# Redesigning a minibinder for a VOC family protein

The target, a VOC family protein from Flavobacteriaceae: MNSLNIGQSLLTIKNKRMKNVINWFNLPSTDFNRAIKFYSEVLEIEMMRMPSPDGFENAFFSNPQNGGVSGSIGSNPQQKPGVEGATIYFDVNGRLDAVLDRVISNGGQIVMSKMNIGEFGTIAMATDTEGNLIGFHSAQ

The starting minibinder, 82 residues long: QKMSTFNRMLNGDGKAAEQVLRAIEKYAKENEDFRKIYAKYYKKMEELMEEGTSTIAVGAFFLYKLYKENPELYKKFMKYLN

A model of the two together, with the target as the first chain:
């Protein structure tokens, strides 16, 4: 039965991709363990990490069992933390107040307090412990 | 170049992610203990691919599960992957 367990190549399946405009994101860090603690606490998730063969450190967000878009945070010599460029908005529906409290208690800073955006819900923006500008969105 | 295929994948390199998945599938044909773990998670990985989850996320998911279930086999595979 071993051949049945190997089955169809996963790479042939990816052609049934859903219509997401993006499928991966990266956030940089200068203090990897500090960054992991911040996002783990703020988002109440397990940051998934495993030993790296080359000394570059990365962890990825979220349980992929739910599908959707995920990303990693780590070191990359081509990218430094900052507030310029694209902003990643984390989906925190129904949890925005608690998330913002945990941003403050875990060493982040609120840079735009809650803003009602009508039928699309509420947003806020902060800097993480690394200096990245990030957003949060709640449909509620 | 100093960054492994593994970390190139995690930094958004889709070709590196395909290389990782191909290596996983090949190693599963060559190593029975690895094949058992691959088979255990195959259906979930298939579902994730069908739902449009990135190849990077699926590769990272499997490698994380491999590490948690058999750290020594993880080390062997990471050496095989180079």
């Amino acid at each position: 039965m071993n051949s049945l367990n190997i089955g169809q190549s996963l790479l042939t399946i990816k052609n049934k991709r859903m219509k997401n405009v993006i499928n991966w994101f990266n956030l940089p860090s200068t203090d990897f363990n500090r960054a992991i603690k911040f996002y783990s606490e703020v988002l109440e998730i397990e940051m998934m990490r495993m030993p790296s063969p080359d000394g570059f450190e990365n962890a990825f967000f979220s349980n992929p069992q739910n599908g959707g878009v995920s990303g990693s945070i780590g070191s990359n010599p081509q990218q430094k933390p900052g507030v310029e460029g694209a902003t990643i908005y984390f989906d925190v529906n129904g949890r925005l107040d608690a998330v913002l409290d945990r941003v403050i208690s875990n060493g982040g800073q609120i840079v735009m307090s809650k803003m009602n955006i009508g039928e699309f819900g509420t947003i806020a923006m902060a800097t993480d412990t690394e200096g990245n500008l990030i957003g949060f969105h709640s449909a509620q | 170049q100093k960054m492994s295929t593994f970390n190139r994948m995690l930094n958004g390199d889709g070709k590196a992610a395909e290389q990782v998945l191909r290596a996983i599938e090949k190693y599963a044909k060559e190593n029975e203990d690895f094949r058992k773990i691959y088979a255990k998670y195959y259906k979930k990985m298939e579902e994730l691919m069908e739902e449009g989850t990135s190849t990077i996320a699926v590769g990272a998911f499997f490698l994380y599960k491999l590490y948690k279930e058999n750290p020594e086999l993880y080390k062997k595979f990471m050496k095989y992957l180079n």

The site has two main parts. Binder helices 2 and 3 hold the target's N-terminal stretch, including the hydrophobic Ile6, Leu10, Leu11 and Ile13. Binder helices 1, 4 and 5 meet a patch formed by target Trp24, Met48, Met50 and Phe60, along with the target segment from Pro51 to Asn58.

All structures and outcomes here are computed predictions, so real binding may differ. Each design makes replacements in the template, meaning the best design so far, and is compared with it.

## 1. M45A/Y74L

Q: Is predicted binding to the target diminished in the M45A/Y74L variant?

A: Yes, it is diminished, and the starting design remains the template. In binder helix 5, Tyr74 lies against target Met50 and Pro51 and hydrogen-bonds to the Pro51 backbone. Leucine, which has no hydroxyl, keeps only the packing with Pro51. In helix 3, Ala45 still touches target Leu10 but offers less hydrophobic surface than methionine. Either replacement could be responsible.

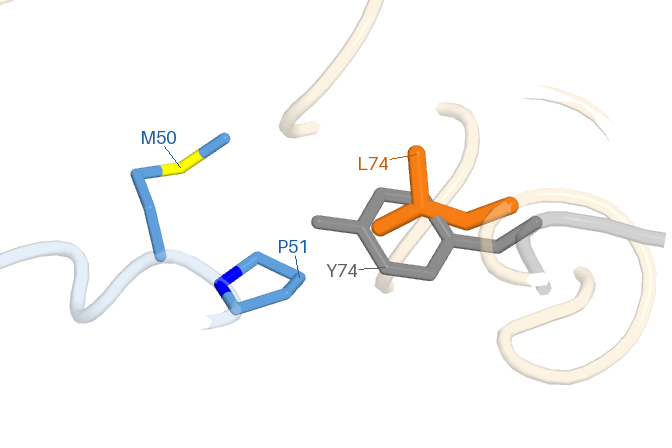
Y74L beside target Met50 and Pro51, with the old side chain in gray, the new one in orange and target residues in blue. Here and below, any dashes link polar atoms that lie close in one sampled model; the discussion ignores those that don't recur across predictions.

## 2. F61E

Q: Is it true that F61E would leave binding unaffected?

A: No, binding is predicted to rise, and this design becomes the template. Phe61 in binder helix 4 rests on target Pro64, whereas glutamate only grazes target Met48 and Phe60. Elsewhere, binder Glu50 and Glu51 gain contacts with target Ile13 and Asn66, and binder Ser54 adds a hydrogen bond to target Asn23, though a few other contacts lapse. Removing the bulky ring may let the neighboring surfaces settle together.

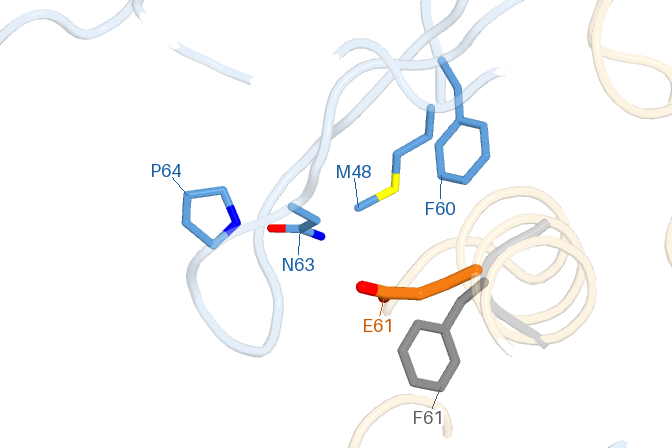
F61E with target Met48, Phe60, Asn63 and Pro64.

## 3. A57P

Q: Could A57P boost the binder's affinity for the target?

A: No, it is expected to reduce binding, so the template stays. Both alanine and proline at this helix 4 position touch target Trp24, but the recently gained contact with target Asn66 and hydrogen bond to target Asn23 disappear. Proline restricts the backbone and lacks an amide hydrogen, so it may distort this end of the helix.

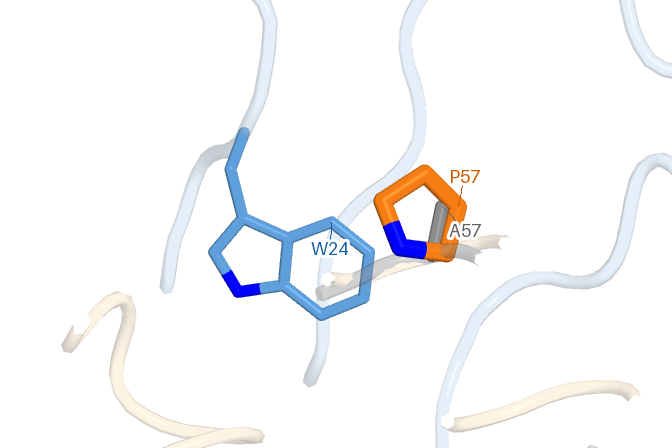
A57P next to target Trp24.

## 4. E32S/A60V

Q: How does binding shift, if at all, with E32S/A60V?

A: It shifts downward in the prediction, and neither replacement is kept. Binder position 32, in helix 3, has no lasting target contact before or after. Position 60, in helix 4, sits against target Phe60 as either alanine or valine. The branched valine may fit less comfortably there, although this pair does not isolate its effect.

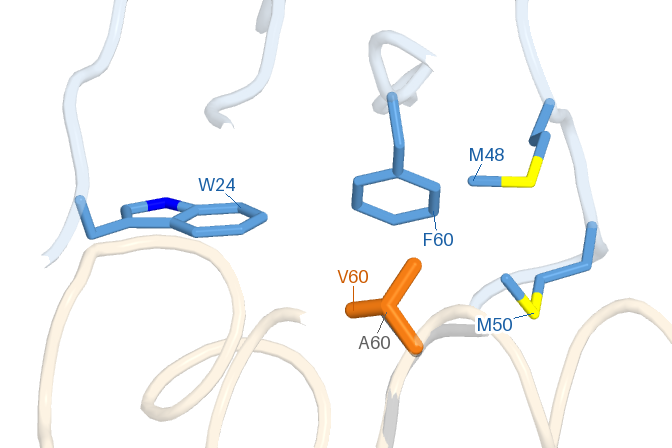
A60V among target Trp24, Met48, Met50 and Phe60.

## 5. Q1S

Q: Is binding diminished in the Q1S variant?

A: No, predicted binding is about the same, and the template is retained. Gln1, at the binder's N-terminal tip, leans on target Phe56, which the shorter serine hardly reaches. This terminal contact appears to contribute little.

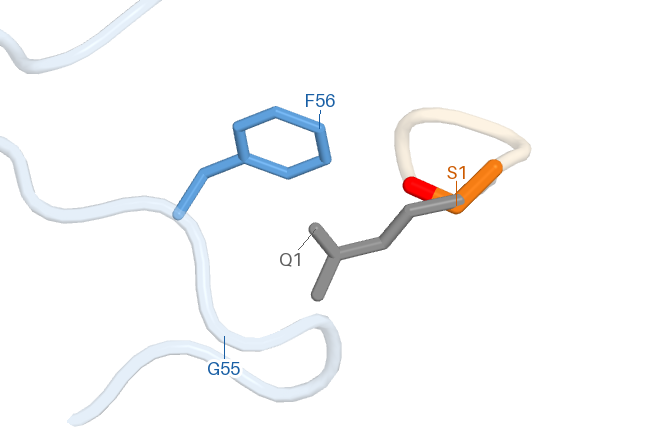
Q1S near target Gly55 and Phe56.

## 6. F6L/G12W

Q: Is it true that F6L/G12W would leave binding unaffected?

A: No, binding is predicted to drop sharply, and the design is set aside. In binder helix 1, Leu6 keeps phenylalanine's contacts with target Met50 and Ser52 but loses Pro53. In the following loop, Gly12 only brushes target Trp24 and Asn26, while tryptophan presses against Trp24. The loop may need glycine's small size or backbone freedom, but this design alone cannot separate the two replacements.

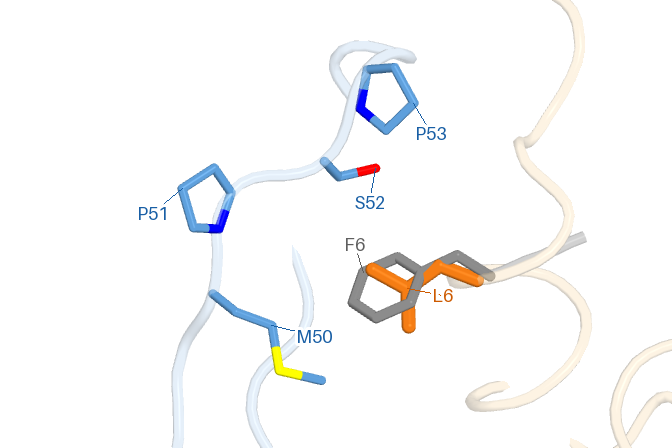
F6L alongside target Met50, Pro51, Ser52 and Pro53.

## 7. L48T/Y64Q

Q: Could L48T/Y64Q boost affinity for the target?

A: No, it greatly reduces modelled binding, so the template stands. Tyr64 in binder helix 4 spans target Met48, Arg49, Met50 and Phe60 and hydrogen-bonds to target Glu46. Glutamine keeps several of these neighbors but bonds to target Ser62 instead, and the binder changes position. In helix 3, Thr48 loses leucine's faint contact with target Asn66 and Gly67. Losing a broad aromatic ring from the methionine-rich patch is a plausible cause, though L48T may contribute.

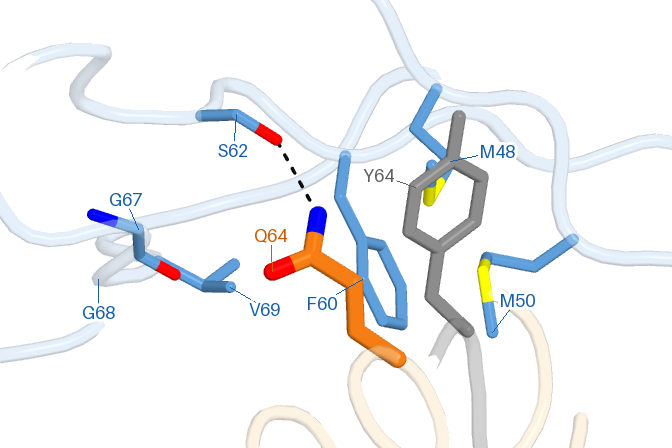
Y64Q with nearby target residues including Met48, Met50, Phe60, Ser62 and Val69.

## 8. M9V

Q: Can you tell me how binding shifts, if at all, with M9V?

A: Predicted binding shifts far downward, and methionine stays. Either side chain at this helix 1 position only skims target Trp24, so direct contacts do not explain the result. Binder Met3 and Asn7 both lose hold of target Phe56, suggesting that valine, a poorer helix former, disturbs the shape or placement of helix 1.

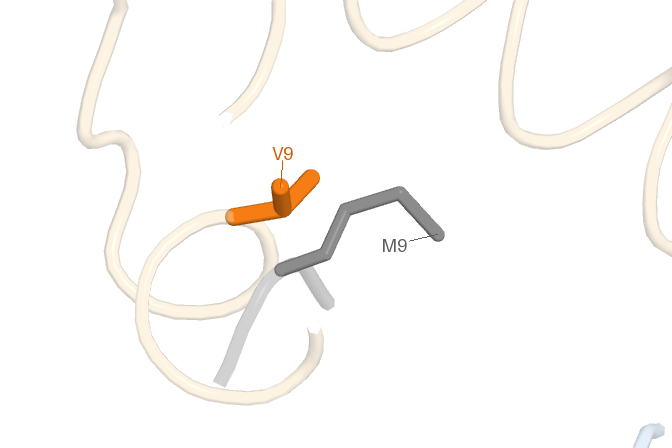
M9V, with no target residue close enough to be drawn.

## 9. K2P/E32P

Q: Is binding diminished in the K2P/E32P variant?

A: No, computed binding is essentially undiminished, and the template is unchanged. Lys2, in the binder's opening loop, lies at the fringe of target Asp54 and Phe56, and proline stays just within reach of Phe56. Binder position 32 still has no regular partner on the target. Both peripheral positions seem to tolerate proline.

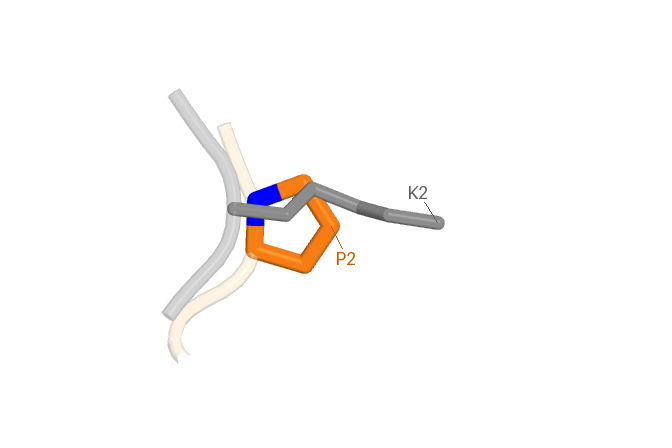
K2P, with no target residue near enough to show.

## 10. Y38D/M49I

Q: Is it true that Y38D/M49I would leave binding unaffected?

A: Yes, predicted binding is essentially unaffected, and the pair is not carried forward. Both positions lie in binder helix 3. Asp38 trades tyrosine's packing against target Ile6 for a hydrogen bond to target Asn5, while Ile49 preserves methionine's hydrophobic contacts with target Leu10 and Ile13. The gains and losses may be small or may cancel.

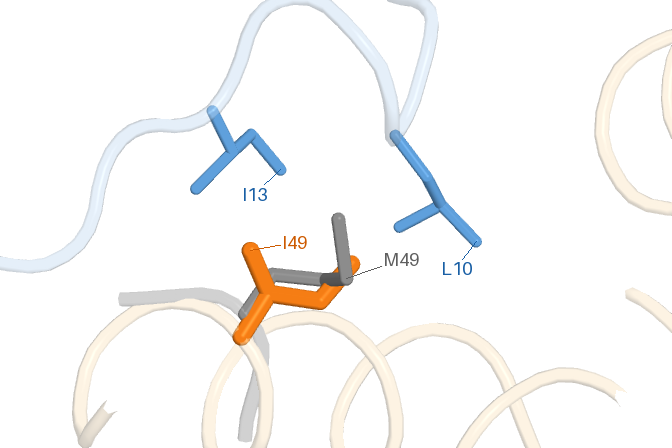
M49I beside target Leu10 and Ile13.

## 11. Q1I

Q: Could Q1I boost the binder's affinity?

A: No, binding is expected to stay level, so the template keeps Gln1. Isoleucine rests on target Phe56 just as glutamine does. With glutamine, serine and isoleucine faring alike, the binder's first residue appears to have little influence.

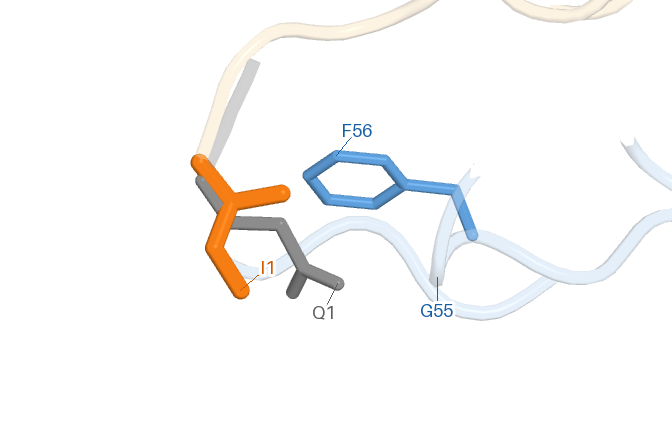
Q1I near target Gly55 and Phe56.

## 12. Y67R

Q: How does binding shift, if at all, with Y67R?

A: Modelled binding shifts downward, and the replacement is dropped. Tyr67 in binder helix 4 covers target Met50 and Pro51. Arginine keeps Pro51 and hydrogen-bonds to the backbone of target Arg49, but leaves Met50. Binder Asn7 also loses hydrogen bonds to target Ser52 and Asp54. A flat ring probably supports this nonpolar stretch better than a flexible, charged chain does.

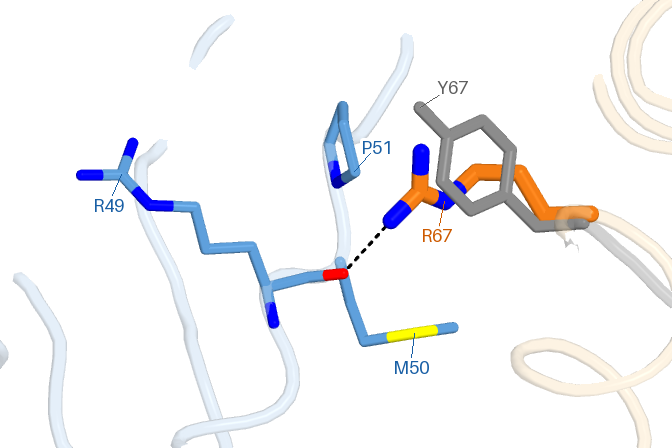
Y67R with target Arg49, Met50 and Pro51.

## 13. R22S/E32Q

Q: Is binding diminished in the R22S/E32Q variant?

A: No, it is predicted to be much the same, and the template holds. Arg22 in binder helix 2 lies along target Leu11, which serine scarcely reaches, and binder Gln32, like glutamate, makes no persistent target contact. Binder Glu18 and Leu21 also meet target Leu11, which may make the arginine dispensable.

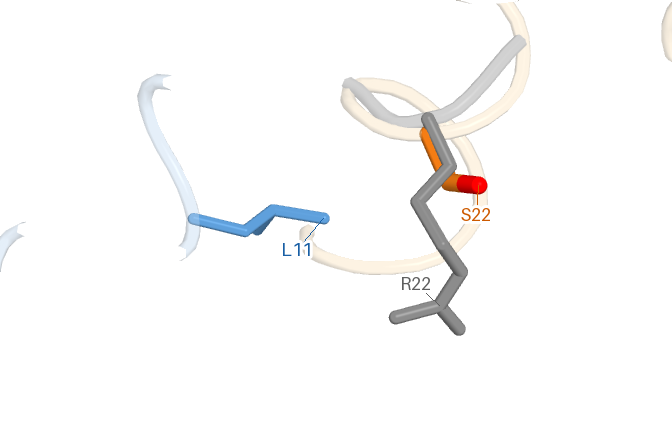
R22S next to target Leu11.

## 14. Y42F

Q: Is it true that Y42F would leave binding unaffected?

A: Yes, computed binding hardly changes, and tyrosine is retained. Tyr42 in binder helix 3 contacts target Ile6, Gly7 and Leu10 and hydrogen-bonds to the backbone of target Gln8. Phenylalanine gives up that bond and the Gly7 contact but keeps both hydrophobic partners. The ring seems to matter more than its hydroxyl.

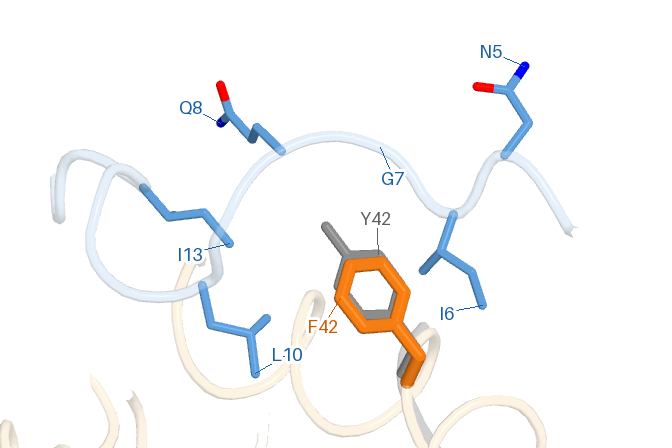
Y42F among target Asn5, Ile6, Gly7, Gln8, Leu10 and Ile13.

## 15. E32D

Q: Could E32D boost affinity for the target?

A: No, predicted binding stays level, and the template is unchanged. Neither acidic side chain engages the target consistently. The tolerance of this helix 3 position suggests that A60V was the costly half of design 4.

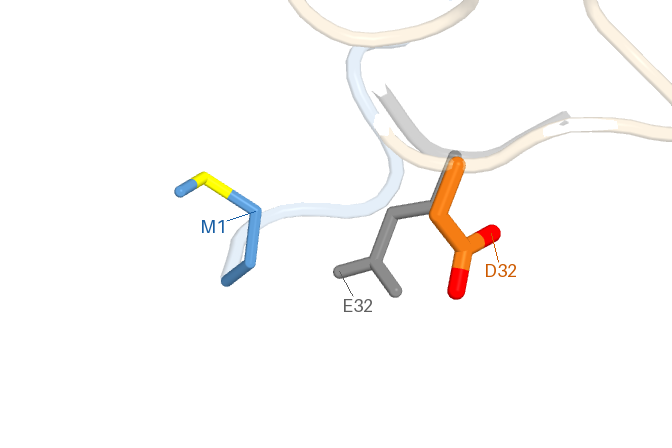
E32D with target Met1.

## 16. M45D

Q: Can you tell me how binding shifts, if at all, with M45D?

A: It is predicted to shift downward, so the template keeps Met45. This helix 3 methionine sits against target Leu10, and aspartate loses that contact. The binder moves, and its Glu18, Leu21 and Arg22 all part from target Leu11. A short, charged side chain is costly to bury, which probably loosens the grip on this hydrophobic stretch.

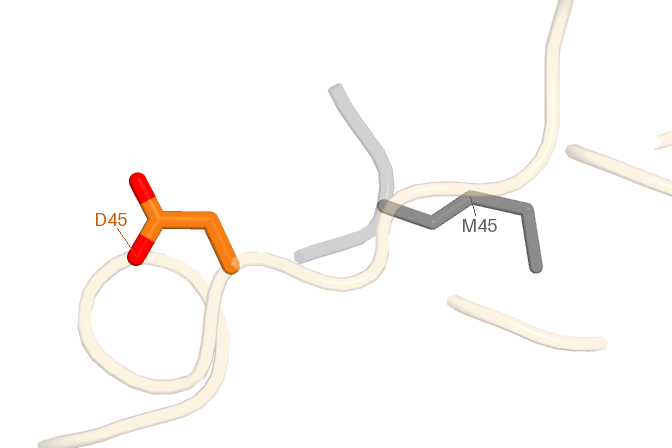
M45D, with the old binder laid onto the new pose and no target residue close enough to be drawn.

## 17. E51D/A57L

Q: Is binding diminished in the E51D/A57L variant?

A: No, predicted binding is enhanced, and this design becomes the template. In binder helix 4, Ala57 touches only target Trp24, while leucine also reaches target Phe60 and Ser70. In helix 3, Asp51 exchanges glutamate's contacts with target Asn66 and Gly67 for a salt bridge to target Lys19. Leucine plausibly fills space beside the aromatic rings without proline's backbone constraints, but either replacement could supply the gain.

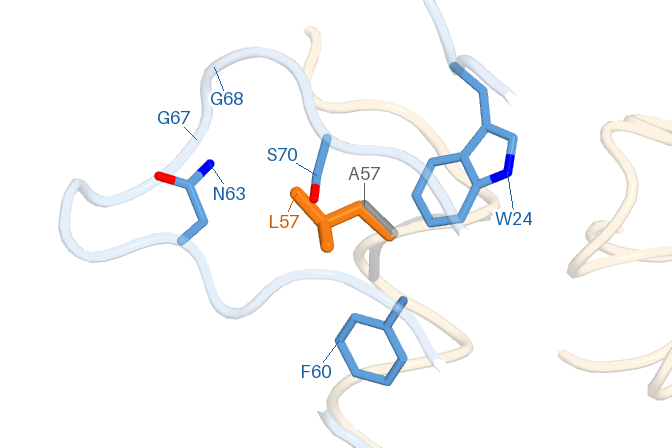
A57L among target Trp24, Phe60, Asn63, Gly67, Gly68 and Ser70.

## 18. S4N/D51L

Q: Is it true that S4N/D51L would leave binding unaffected?

A: No, binding is expected to drop, and neither replacement is kept. Ser4, in the binder's opening loop, hydrogen-bonds to target Asp54 through both backbone and side chain. Asparagine keeps the backbone bond but turns its side chain to target Ser52. Binder Leu51 touches target Asn66 and cannot form the salt bridge to target Lys19. Either change in polar pairing could explain the decline.

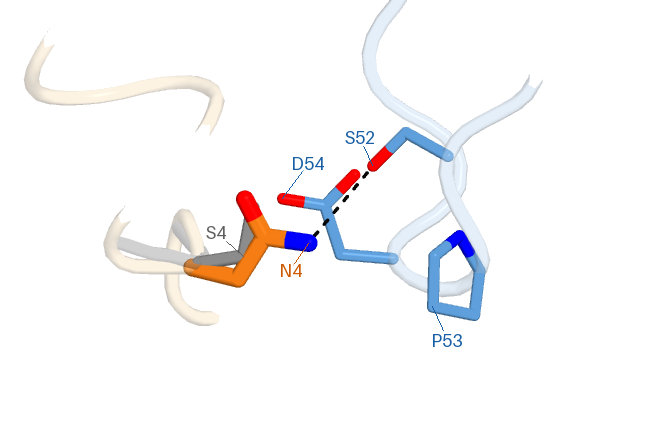
S4N beside target Ser52, Pro53 and Asp54.

## 19. F6L/N7T

Q: Could F6L/N7T boost the binder's affinity?

A: Yes, it is predicted to boost binding, and both replacements join the template. In binder helix 1, Thr7 keeps asparagine's hydrogen bonds to target Ser52, Asp54 and Asn58 and still touches target Phe56, though it no longer bonds to that residue's backbone. Binder Leu6 again retains target Met50 and Ser52 and releases Pro53. Binder Ser4 now meets that proline and bonds to target Ser52, so the pair may seat the target loop more favorably. Since F6L is acceptable here, G12W is the likelier cause of the drop in design 6, although F6L is never tested alone.

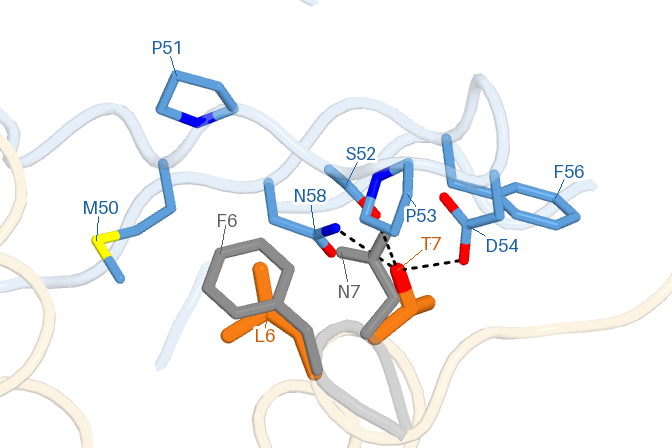
N7T and F6L with target Met50, Pro51, Ser52, Pro53, Asp54, Phe56 and Asn58.

## The best design

Design 19 is the best overall and carries F6L/N7T/E51D/A57L/F61E. Its predicted binding is far better than that of the start, and its interface is modelled with confidence.

Its sequence is: QKMSTLTRMLNGDGKAAEQVLRAIEKYAKENEDFRKIYAKYYKKMEELMEDGTSTILVGAEFLYKLYKENPELYKKFMKYLN

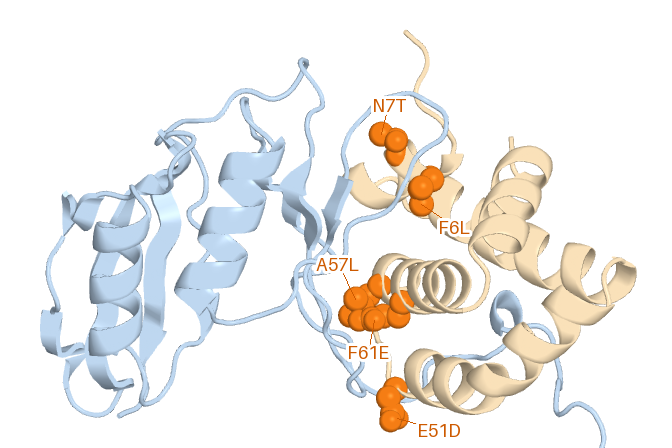
The whole final complex, with the target in pale blue, the binder in pale orange and side chains that differ from the start as orange spheres.

## What this target wants from a binder

Over target Trp24, Met48, Met50, Pro51 and Phe60, the predictions favor fitted hydrophobic cover: binder Leu57, a small Ala60, and tyrosines at 64, 67 and 74. Of these preferences, only Tyr67 is isolated by a single replacement. At binder position 61 they favor glutamate over phenylalanine, and in the final complex it hydrogen-bonds to target Ser62 and the Asn63 backbone.

Around target Ser52, Asp54 and Asn58, they favor compact hydrogen-bonding side chains, binder Ser4 and Thr7, beside a hydrophobic residue at position 6. An acidic residue appears to suit binder position 51, although its partner varies and is target Asn66 in the final complex.

Along target Ile6 and Leu10, they favor a nonpolar face on helix 3, with methionine at binder position 45 and either tyrosine or phenylalanine at 42. Binder positions 1 and 32 are permissive.

The predictions argue against valine at binder position 9, aspartate at 45, proline at 57 and arginine at 67. Less certainly, because the evidence comes from paired replacements, they also argue against tryptophan at 12, valine at 60 and glutamine at 64.